Engineer: The target is a VOC domain-containing protein from a mine drainage metagenome: MNATSAMTLTRLVLGVSDIEISERFYRDVLGLPTQRSGDTVTVRWPAFTLELHERPPSDRGKFSFGFQVGAAADVDLWAQRLRAARADIVSGPATHGSSRSLFCVDPDNYEIEIFFAG

The starting antibody Fv, numbered sequentially along each chain, is: VH: EVKLDETGGGLVQPGRPMKLSCVASGFLEDLRQTNWVRQSPEKGLEWVAQITAESHNGETYYSDSVKGRFTISRDDSKSSVYLQMNNLRVEDMGIYYCTGLKGDFMYWGQGTSVTVSS VL: DVVMTQTPLSLPVSLGDQASISCRSSQSFSGPFFIRLFRWYLQKPGQSPKVLIYKVSKRASGVPDRFSGSGSGTDFTLKISRVEAEDLGVYFCSQSYDHTYTFGGGTKLEIK

Structure prediction before any mutation:
């Protein structure tokens, strides 16, 4: 593919107020492979990195990011997991056309979508 | 900063309908949720209804005291949220505030007065 | 149904006094991953409520450090270390759960 002709989005950095609480949420509630180094938590996928840094969360308007899952039923399993962890689901699970999604929030009120694209 | 401007209040006889409007500065979609909250000397502050952003499927929620009589709706092209109040009762009277959640902050309008009197 | 019980209902003070306002929730809001949407509001005469404290203990922008919030589980407290004239009004606690909001009955802070 044409790797030399286009920019690729590969990193997102967020400020969080308590890195230990955020680490537990992303590691234990979302089941993500977190790595902790001082005041930073990093989650790496082959093509993308999420970094959490301990500093005041950004003031923001409309902002969310999403985790895609493989089946519509997986969205409901994640809802069950989030409820068991006492995570805050702010919308769904709901079906829209062939897609299914929910929105939850992390400890700093960042909106997170978990979705099946259909 | 979000400004919310309520209109539509006034004097109404029991059993009659009334419609309240709330216009938000900026984009209504930037508010994760918009609510109506009312205030009376007898009951203090009382949450009435909520509608979520369109990206969250515009889900609606109602307090038990108004369920079946009140309808919250939104029109993003007018940056507006509405409360249709049917079969009004004396216990519905009070100051009605439009509120909006953006990030960690709940913004409040100035309120519109609803008087229910025979 | 969550009930918020606020005490006292009226709190007469002299300027410069400490003030303490309690709020008790009928449901425990504990969890290691989420800060409860517990807020303190101040409503001055003729105005709508304004957020004073959010996430139990964080001051809203522009709120002086003489205000402090604390609490966990079912018991929450707002303290004012030195009351000033601009602090007078009605204080409300509030929390949200599952798309609903519940408010305390209010505490009127007034000059005795």
């Amino acid at each position: 593919m044409n790797a030399t002709s286009a920019m690729t989005l590969t990193r997102l950095v967020l400020g969080v107020s308590d890195i230990e609480i955020s680490e537990r949420f992303y590691r234990d509630v979302l089941g993500l492979p977190t790595q902790r180094s001082g005041d930073t938590v990093t989650v790496r996928w082959p093509a993308f990195t999420l970094e959490l840094h301990e500093r005041p969360p950004s003031d923001r308007g409309k902002f969310s990011f999403g985790f895609q899952v493989g089946a519509a039923a997986d969205v409901d399993l994640w809802a069950q997991r989030l409820r068991a962890a006492r995570a805050d689901i702010v919308s769904g699970p709901a079906t829209h056309g062939s897609s299914r999604s929910l929105f939850c929030v992390d400890p700093d009120n960042y909106e997170i979508e978990i979705f099946f694209a259909g | 900063e979000v400004k919310l401007d309520e209109t539509g209040g006034g004097l109404v006889q029991p059993g009659r309908p009334m419609k309240l409007s709330c216009v938000a500065s900026g984009f209504l979609e930037d508010l994760r949720q918009t609510n109506w909250v009312r205030q009376s000397p007898e009951k203090g502050l009382e949450w009435v209804a909520q509608i979520t952003a369109e990206s969250h499927n515009g889900e609606t929620y109602y307090s038990d005291s108004v369920k079946g009589r009140f309808t919250i709706s939104r029109d993003d092209s007018k940056s507006s949220v509405y409360l249709q109040m049917n079969n009004l009762r004396v216990e519905d009277m009070g100051i009605y505030y439009c509120t909006g959640l953006k990030g960690d902050f709940m913004y409040w309008g100035q309120g519109t007065s609803v008087t229910v009197s025979s | 149904d969550v009930v918020m019980t606020q005490t006292p209902l009226s709190l007469p003070v002299s300027l410069g006094d400490q003030a303490s306002i309690s709020c008790r929730s009928s449901q425990s809001f504990s969890g290691p991953f989420f800060i409860r949407l517990f807020r303190w509001y101040l409503q001055k005469p003729g105005q709508s409520p304004k957020v004073l404290i959010y996430k139990v203990s964080k001051r809203a922008s522009g709120v002086p450090d003489r205000f402090s919030g604390s609490g966990s589980g079912t018991d929450f407290t707002l303290k004012i270390s030195r009351v000033e004239a601009e602090d007078l009004g009605v204080y409300f606690c509030s929390q949200s759960y599952d798309h609903t909001y519940t408010f305390g009955g209010g505490t009127k802070l007034e000059i005795k």

Analyst: All structures and binding effects here are computational predictions, not experimental measurements.

Engineer: Light-chain Phe33 rests against target Phe25 and Val29, while light-chain Ser30 grazes target Arg86 and heavy-chain Ala53 grazes target Lys62. Is heavy-chain Ala53Gly with light-chain Ser30Tyr/Phe33Asp expected to enhance or reduce affinity?

Analyst: Expected to reduce it sharply, with no reliable binding pose. A charge against that hydrophobic helical patch may be costly, though three substitutions share the blame. The start remains the reference.

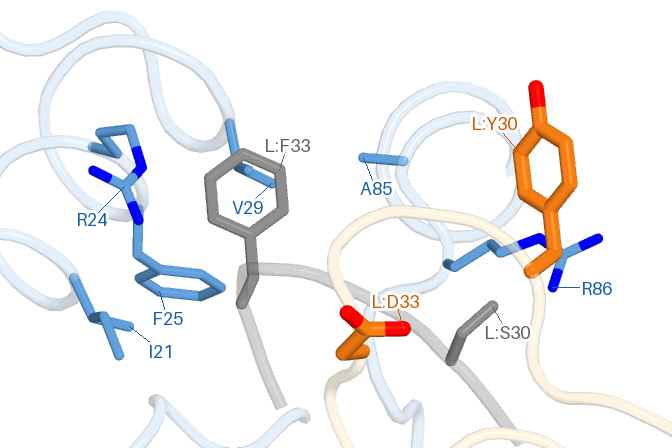
Light-chain Ser30Tyr/Phe33Asp overlaid on the earlier pose near target Phe25, Val29 and Arg86, with old side chains gray, new ones orange and target residues blue. Each close-up shows one of several predicted models, with close polar atoms joined by dashes; the text goes by what most predictions agree on, which may be fewer bonds.

Engineer: Heavy-chain Asp104 hydrogen-bonds to target Asn109, and light-chain Arg36 has no stable contact. Hypothetically, would heavy-chain Asp104Ser with light-chain Phe33Tyr/Arg36Tyr make binding worse or better?

Analyst: Worse, in the prediction. The pose is uncertain, so contacts cannot identify the cause.

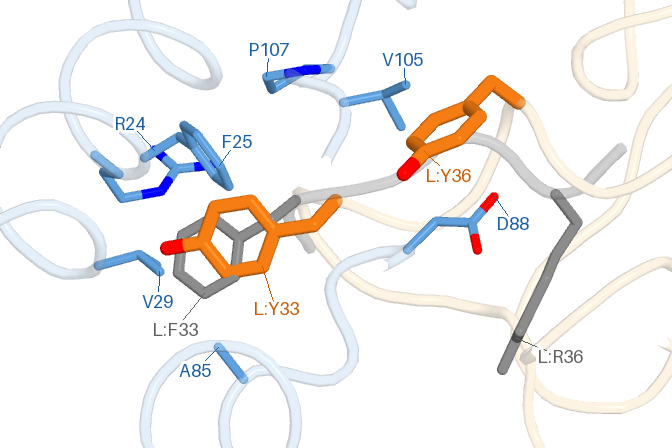
Light-chain Phe33Tyr/Arg36Tyr near target Phe25, Val29, Asp88 and Pro107.

Engineer: Light-chain Phe34 lies against target Arg86, while light-chain Ile35 has no lasting contact. Can I order light-chain Phe33Tyr/Phe34Leu/Ile35Thr without losing binding?

Analyst: Yes, predicted binding holds about steady, and the reference stays. Tyrosine keeps target Phe25 and Val29 and adds Arg86, Ala87 and Pro107, while leucine still meets Arg86. The patch apparently accepts either aromatic ring.

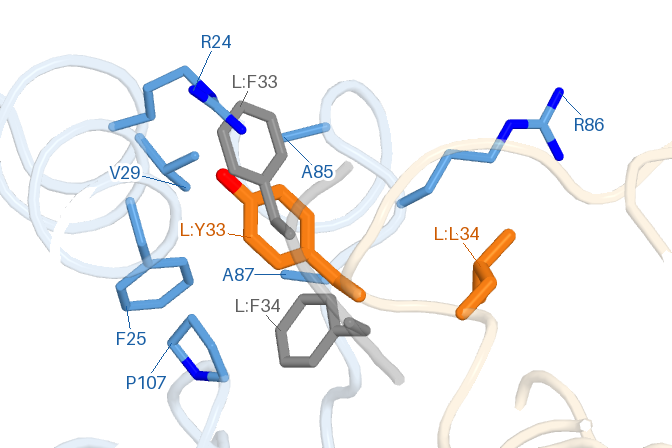
Light-chain Phe33Tyr/Phe34Leu near target Phe25, Val29 and Arg86.

Engineer: Heavy-chain Asn57 skims target Ser91, Ala94 and His96, and the heavy-chain Gly103 backbone hydrogen-bonds to target Asn109. Does heavy-chain Asn57Phe/Gly103Asp give the target a stronger partner than the reference?

Analyst: Yes, a stronger predicted partner, and the new reference. Phenylalanine packs against target His96 and Phe103, whereas aspartate only brushes Asn109. Aromatic packing plausibly helps, but neither substitution is tested alone.

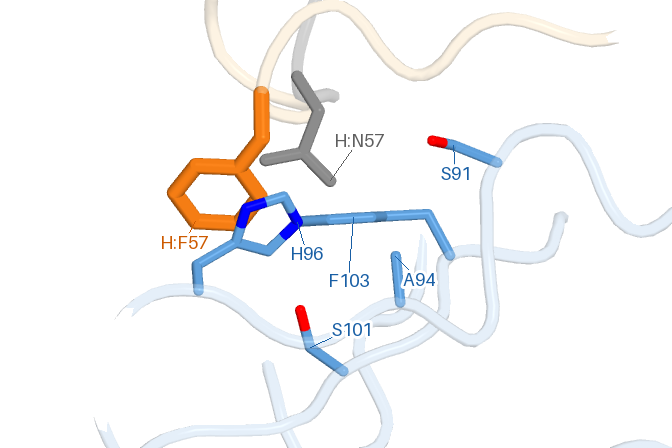
Heavy-chain Asn57Phe near target His96 and Phe103.

Engineer: Heavy-chain His56 hydrogen-bonds to target Ser91 and Glu111 and touches Phe103. Light-chain Phe33 now contacts target Ile21, Arg24, Phe25, Val29 and Pro107. Briefly: heavy-chain His56Gln with light-chain Phe33Ala, and binding?

Analyst: Predicted to impair it severely. No dependable pose emerges. Alanine is probably too small to cover the helical patch, though losing histidine may also matter.

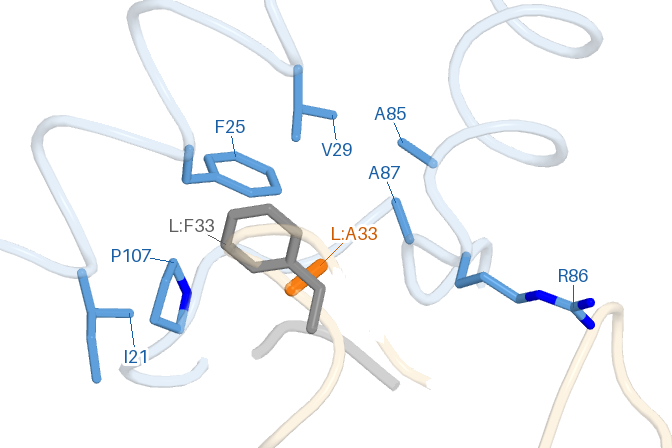
Light-chain Phe33Ala near target Ile21, Phe25 and Val29.

Engineer: Heavy-chain Gln33 hydrogen-bonds to the target's Val90 backbone, and light-chain Leu37 leans on target Arg86 and Asp88. Should heavy-chain Gln33Trp with light-chain Leu37Ser enhance or reduce affinity?

Analyst: It is expected to reduce it. Tryptophan touches target Val90 without the hydrogen bond, and serine has no stable contact. The added bulk apparently cannot repay those losses.

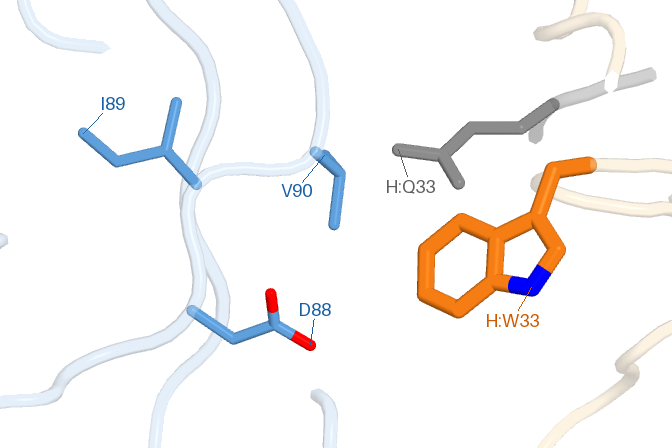
Heavy-chain Gln33Trp near target Asp88, Ile89 and Val90.

Engineer: Light-chain Pro32 touches target Ile21, beside light-chain Phe33 on the helical patch. Hypothetically, would light-chain Pro32Ile/Phe33Pro make binding worse or better?

Analyst: Far worse, as modelled, with no trustworthy pose. Moving the proline may reshape CDR-L1, and the aromatic ring is gone too.

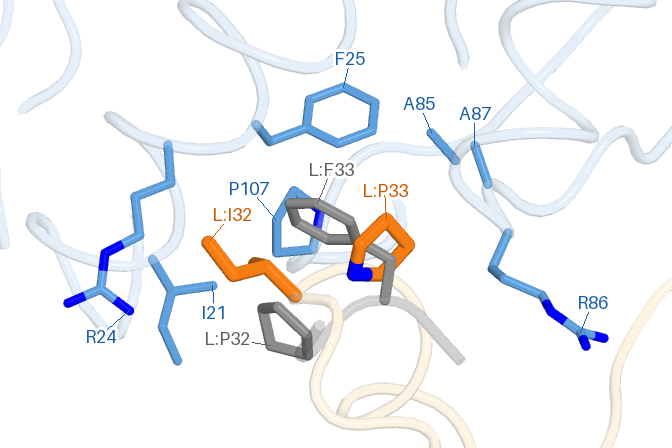
Light-chain Pro32Ile/Phe33Pro near target Ile21, Arg24 and Phe25.

Engineer: Heavy-chain His56 bridges target Ser91 and Glu111. Light-chain His99 touches target Ile89 and Ser91 and hydrogen-bonds to the Gly92 backbone. Can I order heavy-chain His56Asn with light-chain His99Phe without losing binding?

Analyst: Yes, binding is expected to stay about level, leaving the reference unchanged. Asparagine hydrogen-bonds to target Ser91, Glu111 and Lys62, so it seems able to fill histidine's polar role. Phenylalanine lies along target Ile89 through Gly92.

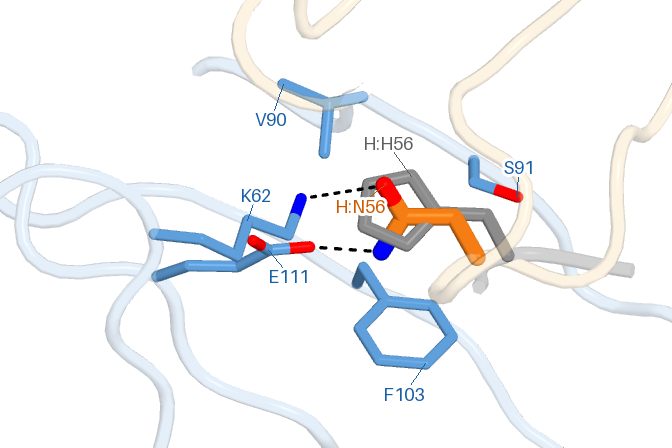
Heavy-chain His56Asn near target Lys62, Ser91 and Glu111.

Engineer: Heavy-chain Glu59 touches target Ala94 and hydrogen-bonds to His96, while light-chain Tyr97 meets target Arg86. Does heavy-chain His56Val/Glu59Arg with light-chain Tyr97Ala make a stronger partner?

Analyst: No, a much weaker one by prediction, without a settled pose. Valine's side chain cannot hydrogen-bond, arginine reverses a charge and alanine removes a ring. Any of these could contribute.

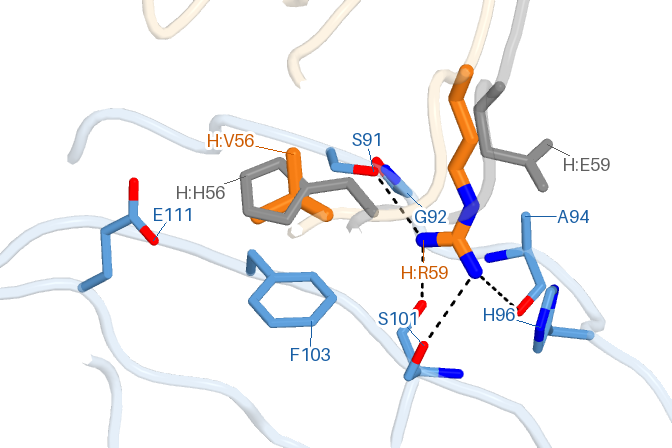
Heavy-chain His56Val/Glu59Arg near target Ser91, His96 and Glu111.

Engineer: Heavy-chain Asp30 has no consistent contact, and light-chain Phe33 covers the helical patch. Briefly: heavy-chain Asp30His with light-chain Phe33Ser, and binding?

Analyst: Predicted to impair it greatly, leaving the pose unresolved. Every design lacking an aromatic ring at light-chain position 33 fares far worse. That suggests the ring matters, although other substitutions always accompany its loss.

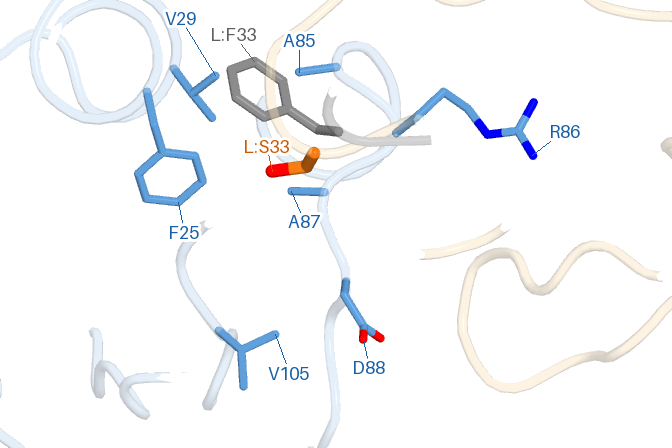
Light-chain Phe33Ser near target Phe25, Val29 and Ala85.

Engineer: Heavy-chain Ser55 hydrogen-bonds to target Lys62, and heavy-chain Phe57 sits against target His96 and Phe103. Is heavy-chain Ser55Thr/Phe57Gln expected to be affinity-enhancing or affinity-reducing?

Analyst: Expected to be reducing. Threonine loses the hydrogen bond and only grazes target Phe103, while glutamine keeps just His96. Both the lost bond and the thinner packing may count.

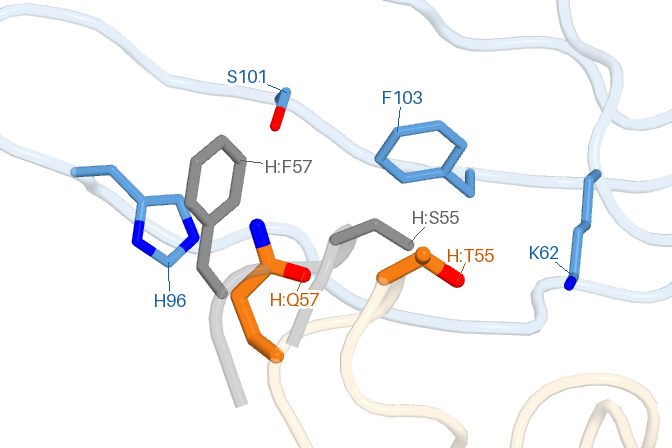
Heavy-chain Ser55Thr/Phe57Gln near target Lys62, His96 and Phe103.

Engineer: In the reference, heavy-chain Ser55 still bonds to target Lys62, and light-chain Asp98 forms a salt bridge with target Arg83. Would heavy-chain Ser55Arg with light-chain Asp98Ser make binding worse or better?

Analyst: Better, as computed, and this becomes the reference. The new arginine pairs with target Glu111, while heavy-chain Arg32 moves its salt bridge from there to target Asp88. Serine hardly reaches target Arg83. Engaging both acids may outweigh the bridges lost at target Arg83 and Lys62.

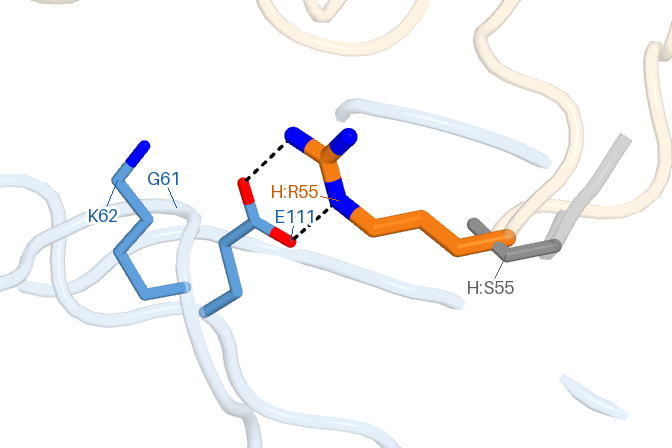
Heavy-chain Ser55Arg near target Gly61, Lys62 and Glu111.

Engineer: Heavy-chain Thr52 now hydrogen-bonds to target Ser91, light-chain Tyr97 to target Arg86, and light-chain Arg36 to target Asn109 and the Asp106 and Pro107 backbone. Can I order heavy-chain Thr52Lys with light-chain Arg36Asn/Tyr97Phe without losing binding?

Analyst: Yes, predicted binding improves, making this the reference. Lysine packs against target Val90 and bonds to its backbone, phenylalanine stays against Arg86, and asparagine has no persistent contact. Lysine's reach may help, but with those hydrogen bonds lost, the contacts do not fully explain the gain.

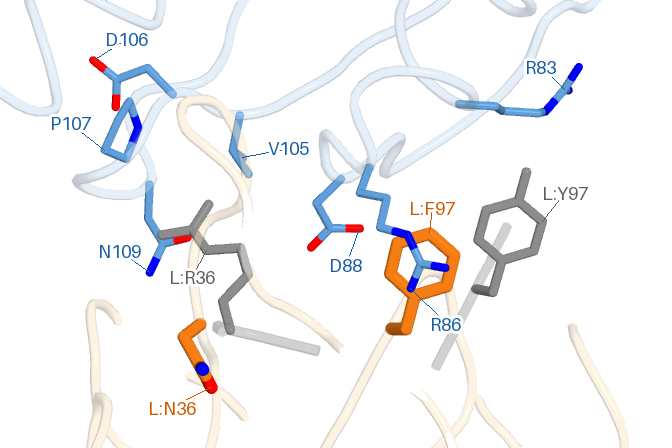
Light-chain Arg36Asn/Tyr97Phe near target Arg86, Asp88 and Pro107.

Engineer: Heavy-chain Ala53 now has no stable contact, and light-chain Ile35 rests on target Pro107. Does heavy-chain Ala53Lys with light-chain Ile35Leu give the target a stronger partner?

Analyst: No, a weaker one is predicted. Lysine gains a salt bridge to target Glu111, but heavy-chain Arg32 loses its packing there, and leucine leaves target Pro107. Another positive side chain may disturb an already occupied site.

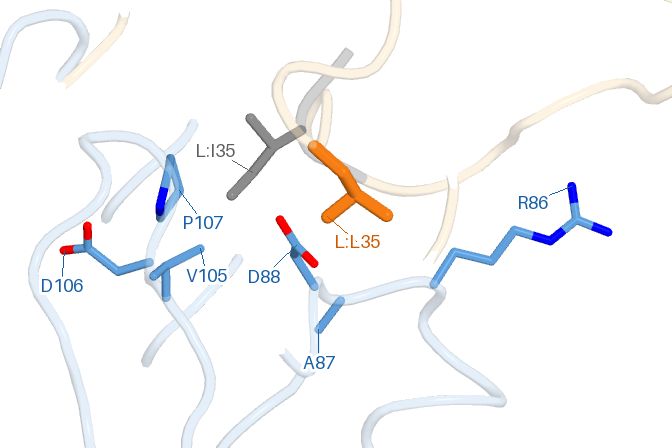
Light-chain Ile35Leu near target Val105, Asp106 and Pro107.

Engineer: Heavy-chain Asp30 now pairs with target Lys62. Heavy-chain Asp103 pairs with target Arg60, bonds to Asn109 and sits near the like-charged Asp59. Briefly: heavy-chain Asp30Phe/Asp103Arg and binding?

Analyst: Modelled to impair it heavily. Phenylalanine touches target Lys62, and arginine touches target Asp59 and Arg60, but both salt bridges vanish. This target loop seems to prefer acidic partners despite its own aspartate.

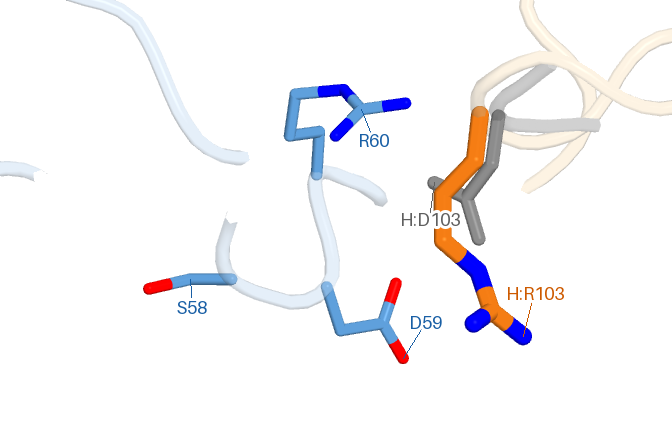
Heavy-chain Asp103Arg near target Ser58, Asp59 and Arg60.

Engineer: Heavy-chain Arg32 bridges to target Asp88 and lies against Val90 and Glu111. Light-chain His99 now only skims target Ile89 and Val90. Is heavy-chain Arg32Ala with light-chain His99Trp expected to enhance or reduce affinity?

Analyst: Expected to reduce it greatly. Alanine keeps none of arginine's contacts, while tryptophan stays as peripheral as histidine. Losing the arginine is therefore the likelier cause.

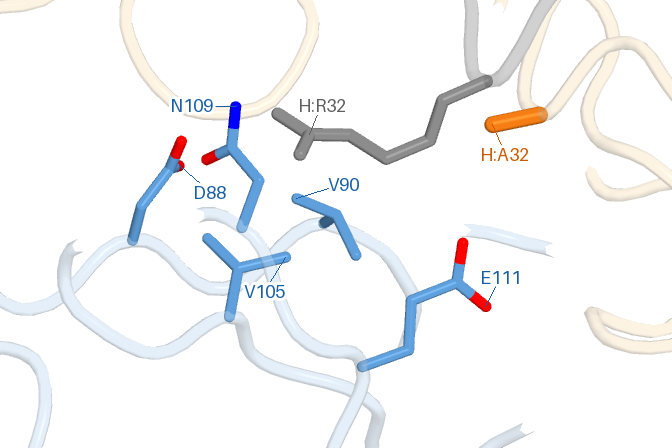
Heavy-chain Arg32Ala near target Asp88, Val90 and Glu111.

Engineer: Heavy-chain Gln33 and Ala53 currently lack firm contacts, and light-chain Pro32 brushes target Arg24. Hypothetically, would heavy-chain Gln33Asn/Ala53Lys with light-chain Pro32Ile make binding worse or better?

Analyst: Worse, by prediction. Asparagine stays unengaged, isoleucine packs against target Ile21 and Arg24, and lysine again pairs with Glu111. Both designs with this lysine cost heavy-chain Arg32, Lys52 and His56 the same contacts, which suggests it unsettles its neighbors.

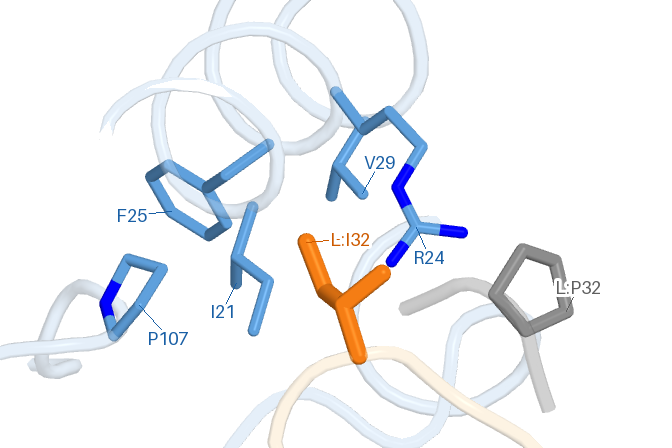
Light-chain Pro32Ile near target Ile21 and Arg24, with the old binder overlaid on the new pose.

Engineer: Which design comes out best overall?

Analyst: The one carrying heavy-chain Thr52Lys/Ser55Arg/Asn57Phe/Gly103Asp and light-chain Arg36Asn/Tyr97Phe/Asp98Ser. Its predicted binding is far better than the start's, with moderate confidence in the interface. Its sequence is: VH: EVKLDETGGGLVQPGRPMKLSCVASGFLEDLRQTNWVRQSPEKGLEWVAQIKAERHFGETYYSDSVKGRFTISRDDSKSSVYLQMNNLRVEDMGIYYCTGLKDDFMYWGQGTSVTVSS VL: DVVMTQTPLSLPVSLGDQASISCRSSQSFSGPFFINLFRWYLQKPGQSPKVLIYKVSKRASGVPDRFSGSGSGTDFTLKISRVEAEDLGVYFCSQSFSHTYTFGGGTKLEIK

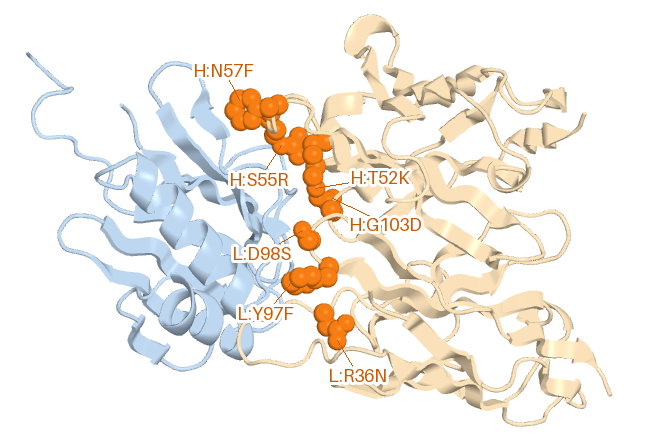
The whole final complex, with the target pale blue, the binder pale orange and side chains that differ from the start as orange spheres.

Engineer: What does this target want from a binder?

Analyst: The predictions favor aromatic rings at three places: light-chain position 33 on the helical patch around target Val29, heavy-chain position 57 against target His96, and light-chain position 97 against target Arg86.

They also favor matched charges, with heavy-chain Arg32 and Arg55 facing target Asp88 and Glu111, and heavy-chain Asp30, Asp103 and Asp104 facing target Lys62 and Arg60. Heavy-chain position 56 suits a hydrogen-bonding residue such as histidine or asparagine, and heavy-chain Lys52 can reach the target's Val90 backbone.

They disfavor small residues, aspartate or proline at light-chain position 33, shortening heavy-chain Arg32, replacing those heavy-chain acids, and adding lysine at heavy-chain position 53. Since substitutions always come in groups, each single-position preference remains an inference.